The target was small ribosomal subunit protein bS6 from Acinetobacter baylyi: MRHYEIVLLVHPDQSDQVVGMVERYISQIKEADGQIHRLEDWGRRQLAYPINKIHKAHYILMNVECGQTTLDELEELFRYNDAIIRNIIIRREHAITEESLLAKSAEEKRARKAQREEAQQIQDSAEA

The starting binder was a nanobody, numbered sequentially along its chain: EVQLVESGGGLVQAGGSLRLSCVASGITLDEYSMAWYRQPPGNERDWVATIYLKYPFYADSVKGRFTVSRDNAKNTLYLQMNSLEPEDTATYYCWDPANDIWGQGTLVTVSS

Predicted complex (target, then binder):
């Protein structure tokens, strides 16, 4: 099993669906003998750059330990969930048991997320 | 004004227990995440526990000894700390990620 940091950006008008989807993801990980080491719901936050003309997103942050099969299943669930406008998955080499970088400073955390989103969006082209 | 105020810290012998409280004012604690952090003397602030809905999460160093909970009617987050060790000595802070607000902290000292 490997460690992942997962950031989900949920459409701000769909915040009421967040609880249900997160509970599903928790169950999926646990049923496959994975662990959720940390989960934080940051609510709606301003994006550094718009995504499809959307300027805010509901941020969900998870540090999980799961196998590749489970990760593939989660990615498929994210892809088919129209409320999720973006997902960011970062593989970590070690368990995240120390203070999360996401909890140290809101400004630093927003900057790092914006950089990751910008990298995906740069000539995004693609996907949007 | 939005504030988080921690209380319940103090001096306790190793093996003892304390219950910390974090009272929110100016906002209503919803079903979003709330967290406890601690800063040992001369060290960086470390994550202790997070609660999201009914799901608690704990740092490995406190699993089985600490319990995070909340009472929405009192707008209060709790941290029950059992089997305290000297290494638990720190200033404890609560954090509201949704508003990015920290409390002022409450000191816990665990003596041998």
């Amino acid at each position: 099993m490997r460690h992942y940091e997962i950031v989900l950006l949920v459409h701000p008008d769909q915040s009421d669906q967040v609880v249900g989807m997160v509970e599903r993801y928790i169950s999926q990980i646990k049923e496959a003998d994975g662990q959720i080491h940390r989960l934080e719901d940051w609510g709606r936050r301003q994006l550094a750059y718009p995504i499809n003309k959307i300027h805010k997103a509901h941020y969900i942050l998870m540090n999980v330990e799961c196998g590749q099969t489970t990760l593939d299943e989660l990615e498929e669930l994210f892809r088919y969930n129209d409320a999720i406008i973006r997902n960011i998955i970062i593989r970590r080499e070690h368990a995240i048991t120390e203070e999360s970088l996401l909890a140290k400073s809101a400004e630093e955390k927003r900057a790092r997320k914006a950089q990751r989103e910008e990298a995906q969006q740069i000539q995004d082209s693609a996907e949007a | 004004e939005v504030q988080l105020v921690e209380s319940g810290g103090g001096l306790v012998q190793a093996g003892g227990s304390l219950r910390l409280s974090c009272v929110a004012s100016g906002i209503t604690l919803d079903e979003y995440s709330m967290a406890w952090y601690r800063q040992p003397p001369g060290n960086e602030r470390d994550w202790v526990a997070t609660i999201y809905l009914k799901y608690p999460f704990y740092a490995d160093s406190v699993k089985g000894r600490f319990t995070v909970s909340r009472d929405n009617a009192k707008n209060t987050l709790y941290l029950q700390m059992n089997s305290l060790e000297p290494e638990d000595t720190a200033t404890y802070y609560c954090w509201d990620p949704a508003n990015d607000i920290w409390g002022q902290g409450t000191l816990v000292t665990v003596s041998s």

Nothing was measured; all structures and effects on binding were predicted by a model.

With T50H, Y52I and F57K in the first candidate, predicted affinity decreased. In the starting binder's CDR2, Y52 had rested against target V22, L39 and D41, and F57 against target I36, R38 and L39, while T50 only grazed the surface. The candidate had no reliable pose. Losing both rings and bringing a charge to a largely hydrophobic patch may have hurt, but the starting design remained the incumbent without any one mutation being implicated.

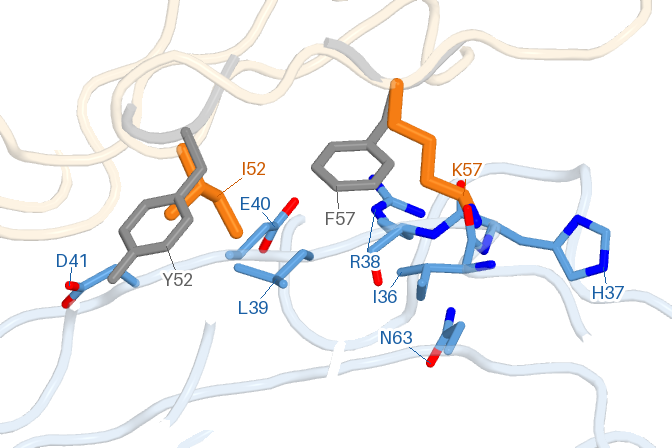
F57K and Y52I are overlaid on the earlier pose near target I36, R38, L39 and D41, with old side chains gray, new ones orange and target residues blue. In every panel, a dashed line is a polar contact in that particular model; the text counts only contacts that most of the models share.

Introduced alone, Y52W gave an improved predicted affinity. The tryptophan kept the tyrosine's contacts, reached target helix residues V19, E23 and I26, and hydrogen-bonded to target D41. Its larger ring probably filled the space between helix and strand more completely. This candidate became the incumbent.

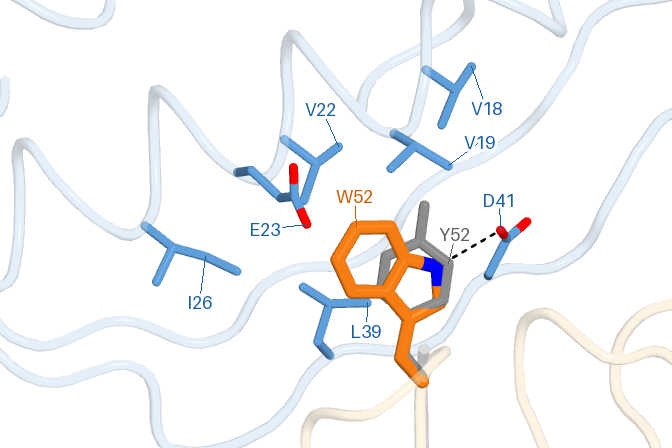
Y52W is shown with target V19, V22, E23, I26, L39 and D41.

In the presence of Y32W, S33Q, P97L and D100S, modelled binding appeared greatly diminished. The binder's Y32 and S33 in CDR1 had leaned on target D41, with S33 bonding to its backbone, and P97 in CDR3 had met target W42 and R45. Binder D100 had been peripheral. Larger side chains may have crowded the strand, though no dependable pose emerged to confirm it.

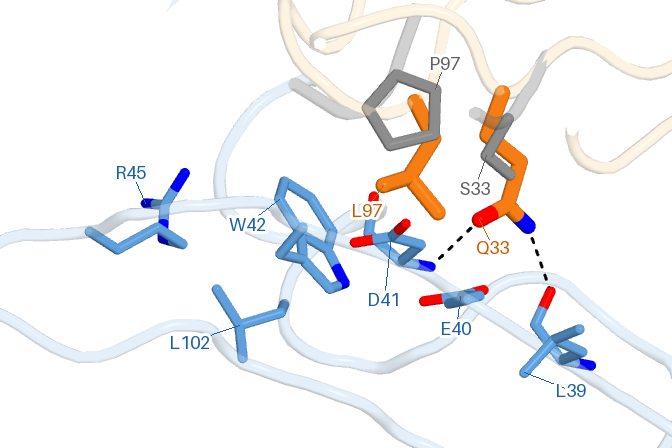
S33Q and P97L are shown with target D41, W42 and R45.

Carrying Y32F, Y55N and N99L, the next candidate was predicted to bind far less readily and could not be placed with confidence. Binder Y32 had touched target D41, Y55 had packed against and hydrogen-bonded to target E23, and N99 had only brushed target R45. A shorter asparagine might have fallen short of E23, but its effect could not be separated from the others.

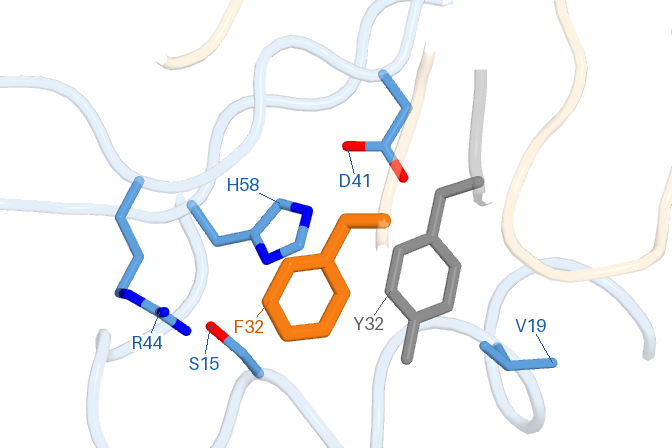
Y32F is shown near target V19, D41 and R44.

For F57I alone, computed binding went sharply down. The phenylalanine had covered target I36 and L39, and the isoleucine version found no convincing pose. Both side chains are hydrophobic, so in this incumbent the ring's shape or reach presumably mattered.

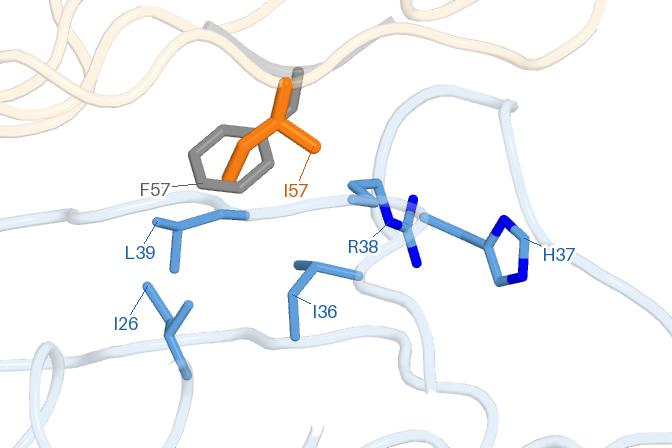
F57I is shown with target I26, I36, R38 and L39.

Given Y32R, S33T, L53F and F57S, the model expected much weaker binding. These mutations altered the CDR1 contacts with target D41, enlarged the side chain against target V19, and left only a small polar group to cover target I36 and L39. That last change was a plausible liability, though the pose was too uncertain to tell.

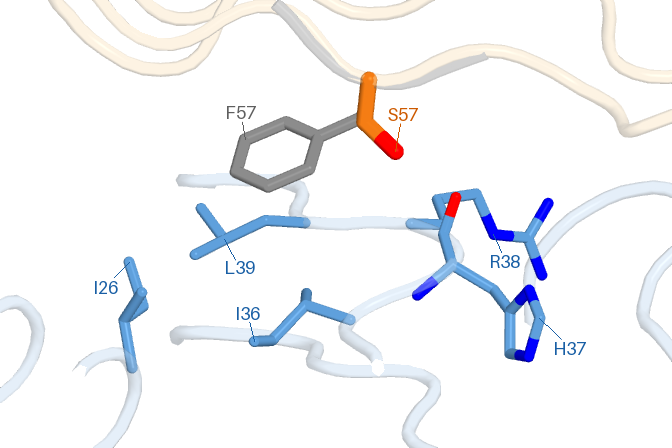
F57S is overlaid on the earlier pose beside target I36, R38 and L39.

With W52Y, L53G, P97I and N99A, predicted affinity fell steeply and no trustworthy pose remained. The candidate gave up the tryptophan's broad coverage, the leucine against target V19 and the proline against target W42, and trimmed the marginal N99. Reversing the earlier gain at binder position 52 probably contributed.

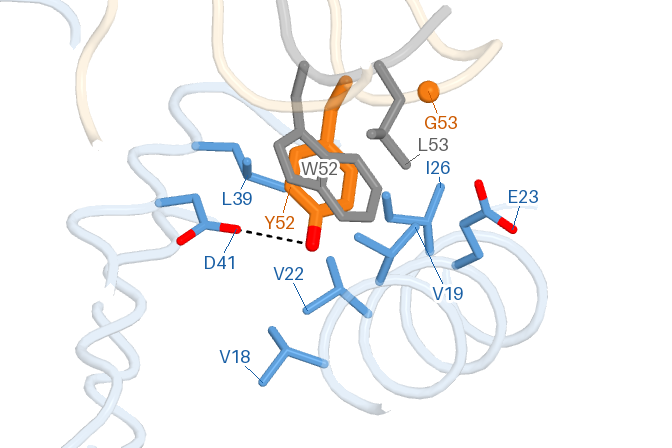
W52Y and L53G are shown with target V19, V22, E23, I26 and L39.

Introduced together, S33Y, W52H, F57K and D100L gave a severely compromised predicted affinity. Smaller or charged groups replaced the binder's rings over target V22, I26, I36 and L39, while a bulky tyrosine replaced the serine at target D41. Poorer hydrophobic packing was a reasonable inference, but the model offered no firm pose.

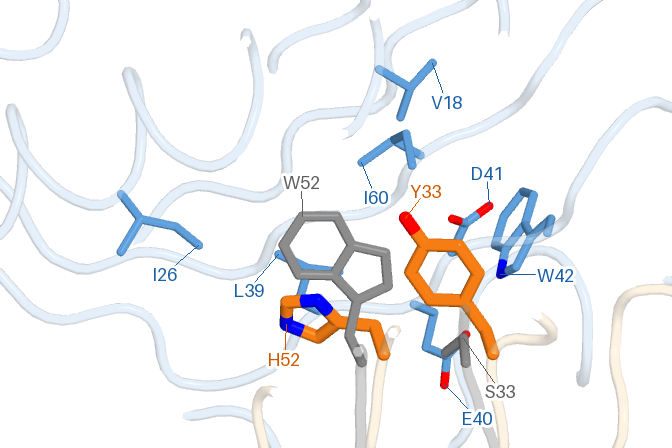
W52H and S33Y are overlaid on the earlier pose near target I26, L39, D41 and W42.

In the presence of A98T, modelled binding appeared diminished. This CDR3 alanine had skimmed target D41, W42 and R45, and the threonine lightly touched target W42 and G43. Elsewhere, the binder's framework lost its contacts with target T97 and E99. The branched side chain may have nudged the binder, since the local contacts explained little. The Y52W design remained the incumbent.

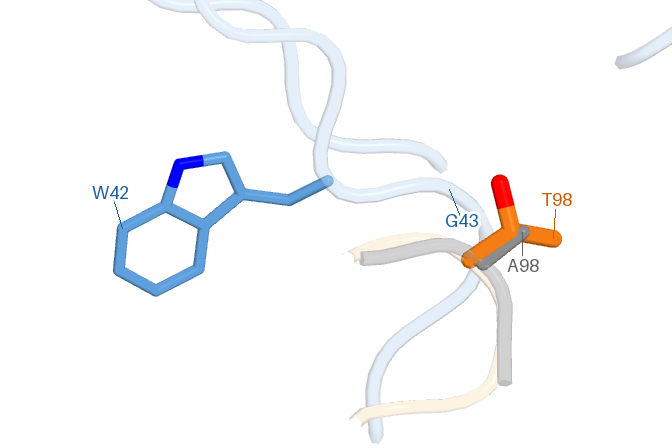
A98T is shown near target W42 and G43, with the old binder overlaid on the new pose.

Bearing L53V, Y55H and F57I, the binder was predicted to engage the target more readily. The pose shifted: binder V53 met target E23 where the leucine had met V19, H55 lost the hydrogen bond to E23 but packed against both it and I26, and I57 lay across target I36, R38 and L39. In the framework, binder Y37 gained contact with target E40, and W47 bonded to the backbone of target L39.

F57I had been harmful alone, so its value evidently depended on its neighbours. Smaller side chains together may have let CDR2 settle differently. All three mutations passed into the new incumbent.

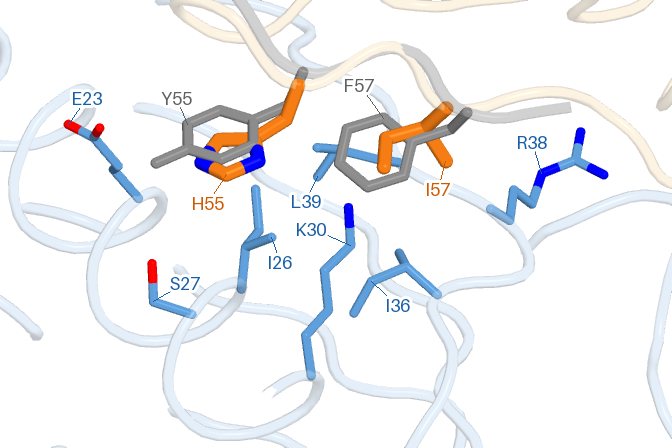
F57I and Y55H are shown with target E23, I26, I36, R38 and L39.

For S33R, V53G, H55L and A98M, computed binding dropped a long way. Binder S33 had been hydrogen-bonding to target D41, V53 and H55 had lined the helix at target E23 and I26, and A98 had scarcely reached target R44. Arginine could in principle have paired with D41, but no credible pose supported that.

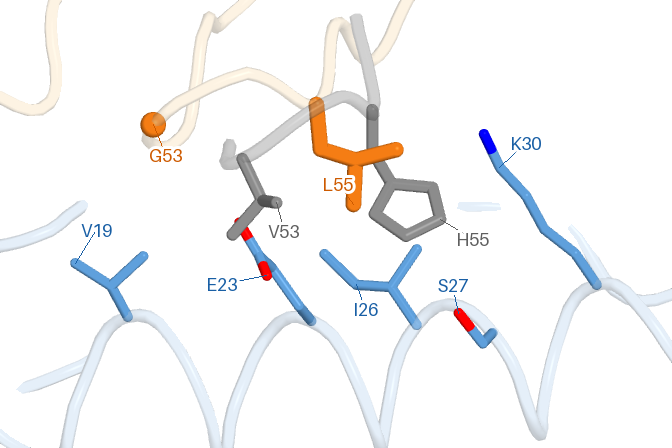
H55L and V53G are shown with target V19, E23 and I26.

Given T50I, W52Y, V53Y and A98E, the model expected greatly diminished binding and settled on no clear pose. Binder T50 had bonded to the backbone of target L39, which an isoleucine side chain cannot do. W52 had by then extended to target V18 and I60 and bonded to the backbone of V19. Either loss could have mattered, as could added bulk beside target E23 or the new CDR3 charge.

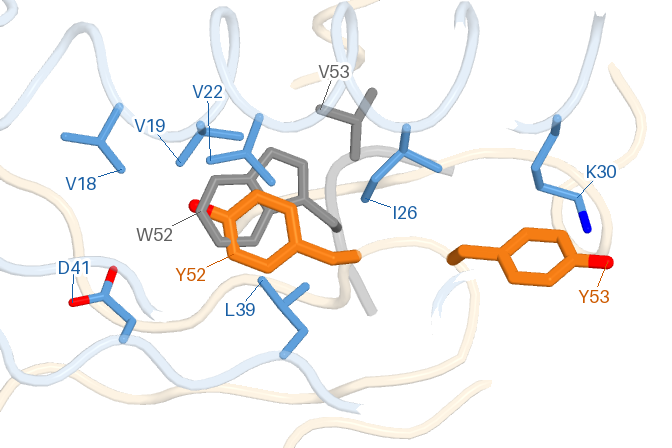
W52Y and V53Y are shown with target V18, V19, V22, I26 and L39.

With K54E, Y58I, P97T and D100R, predicted affinity increased. Binder position 54 made no lasting contact before or after, position 58 still only grazed target H37, and T97 rested on target D41 as the proline had. Binder R100 gained packing against target G43, although it brought a positive charge near target R44. The pose moved again, costing binder S33 its bond to D41 and W52 its contact with I60. These contacts did not clearly explain the gain, and the four mutations entered the incumbent as a set.

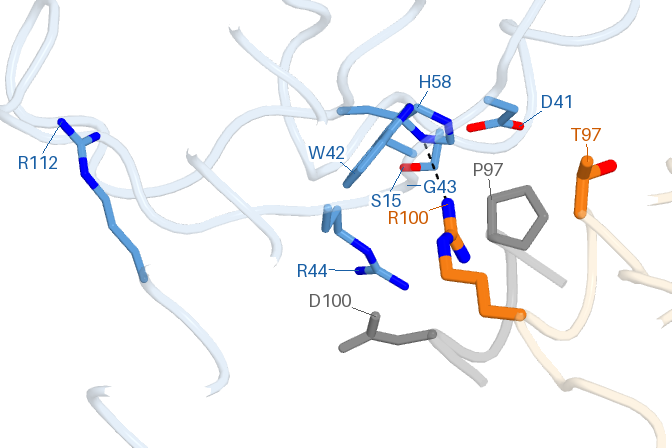
D100R and P97T are shown with target D41, G43 and R44.

Introduced into this incumbent, H55Y gave a much poorer predicted affinity. The histidine had packed against target I26, whereas the tyrosine left the placement uncertain. Tyrosine had served here in earlier incumbents, so the shifted interface may have had less room for it.

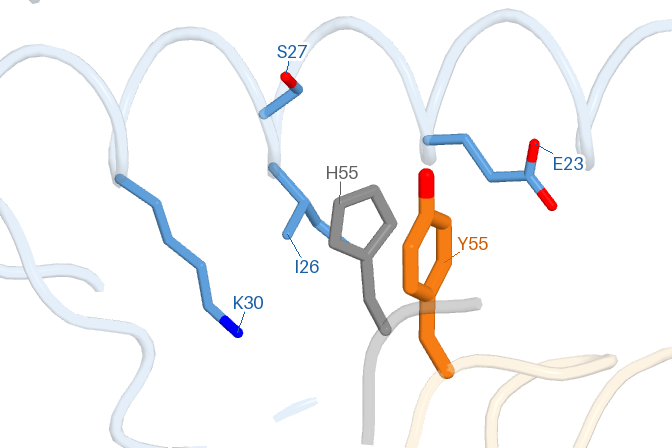
H55Y is shown with target E23, I26, S27 and K30.

In the presence of W52Y, H55K and T97K, modelled binding appeared far weaker, with no secure pose. The central ring shrank, and lysines replaced the binder residues against target I26 and D41. Any attraction to nearby target acids apparently did not make up for the disturbed packing.

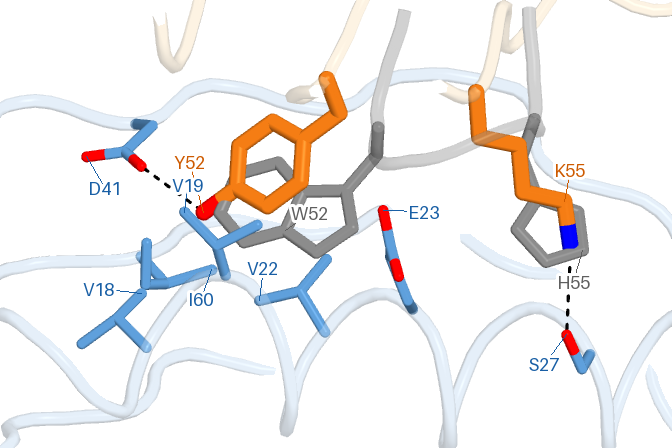
W52Y and H55K are shown with target V19, V22, E23 and D41.

Carrying N99A, the binder was expected to bind about as before. Neither side chain made a persistent target contact, which fitted the neutral result, although the pose moved. The mutation was not kept.

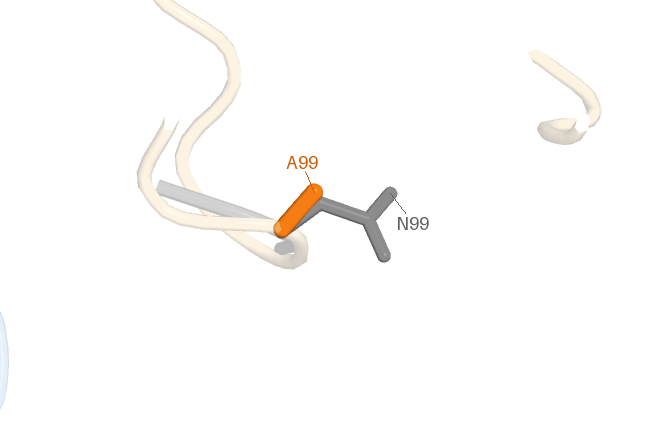
N99A is shown with no target residue close enough to be drawn.

The best design overall carried Y52W, L53V, K54E, Y55H, F57I, Y58I, P97T and D100R. Its predicted binding was far better than the starting design's, with moderate confidence in the interface: EVQLVESGGGLVQAGGSLRLSCVASGITLDEYSMAWYRQPPGNERDWVATIWVEHPIIADSVKGRFTVSRDNAKNTLYLQMNSLEPEDTATYYCWDTANRIWGQGTLVTVSS

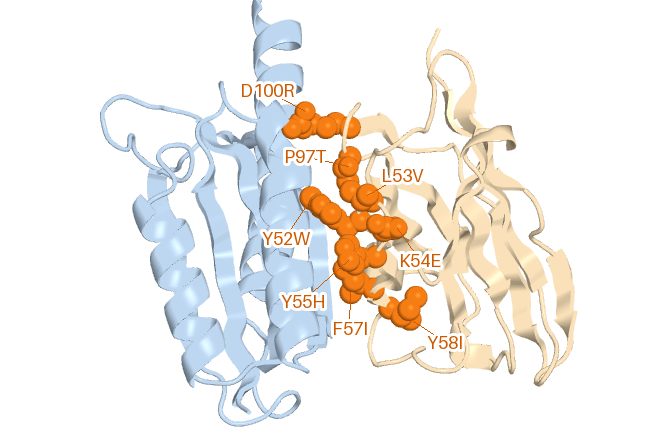
The final complex is shown with the target pale blue, the binder pale orange and the mutated side chains as orange spheres.

The predictions favored a large aromatic at binder position 52, filling the space between the target's helix (V18, V19, V22, E23, I26) and strand (L39, D41). Y52W was the only mutation to improve predicted binding by itself. Around it, the model preferred compact side chains as a group: V53 against target E23, H55 against I26, and hydrophobic I57 over I36, R38 and L39.

Along the strand, the favored pose relied on hydrogen bonds, from binder W47 and T50 to the backbone of target L39, W95 to the backbone of D41, Y37 to E40, D60 to H37 and K63 to Q35. Binder T97 and R100 added packing at target D41 and G43, while position 99 tolerated trimming.

The predictions argued against shrinking binder W52, against A98T in the earlier pose, and against changing position 55 or 57 without regard to its neighbours. Lysine at 55 or 57 and larger residues at 33 were also disfavored, though only ever in combination with other mutations.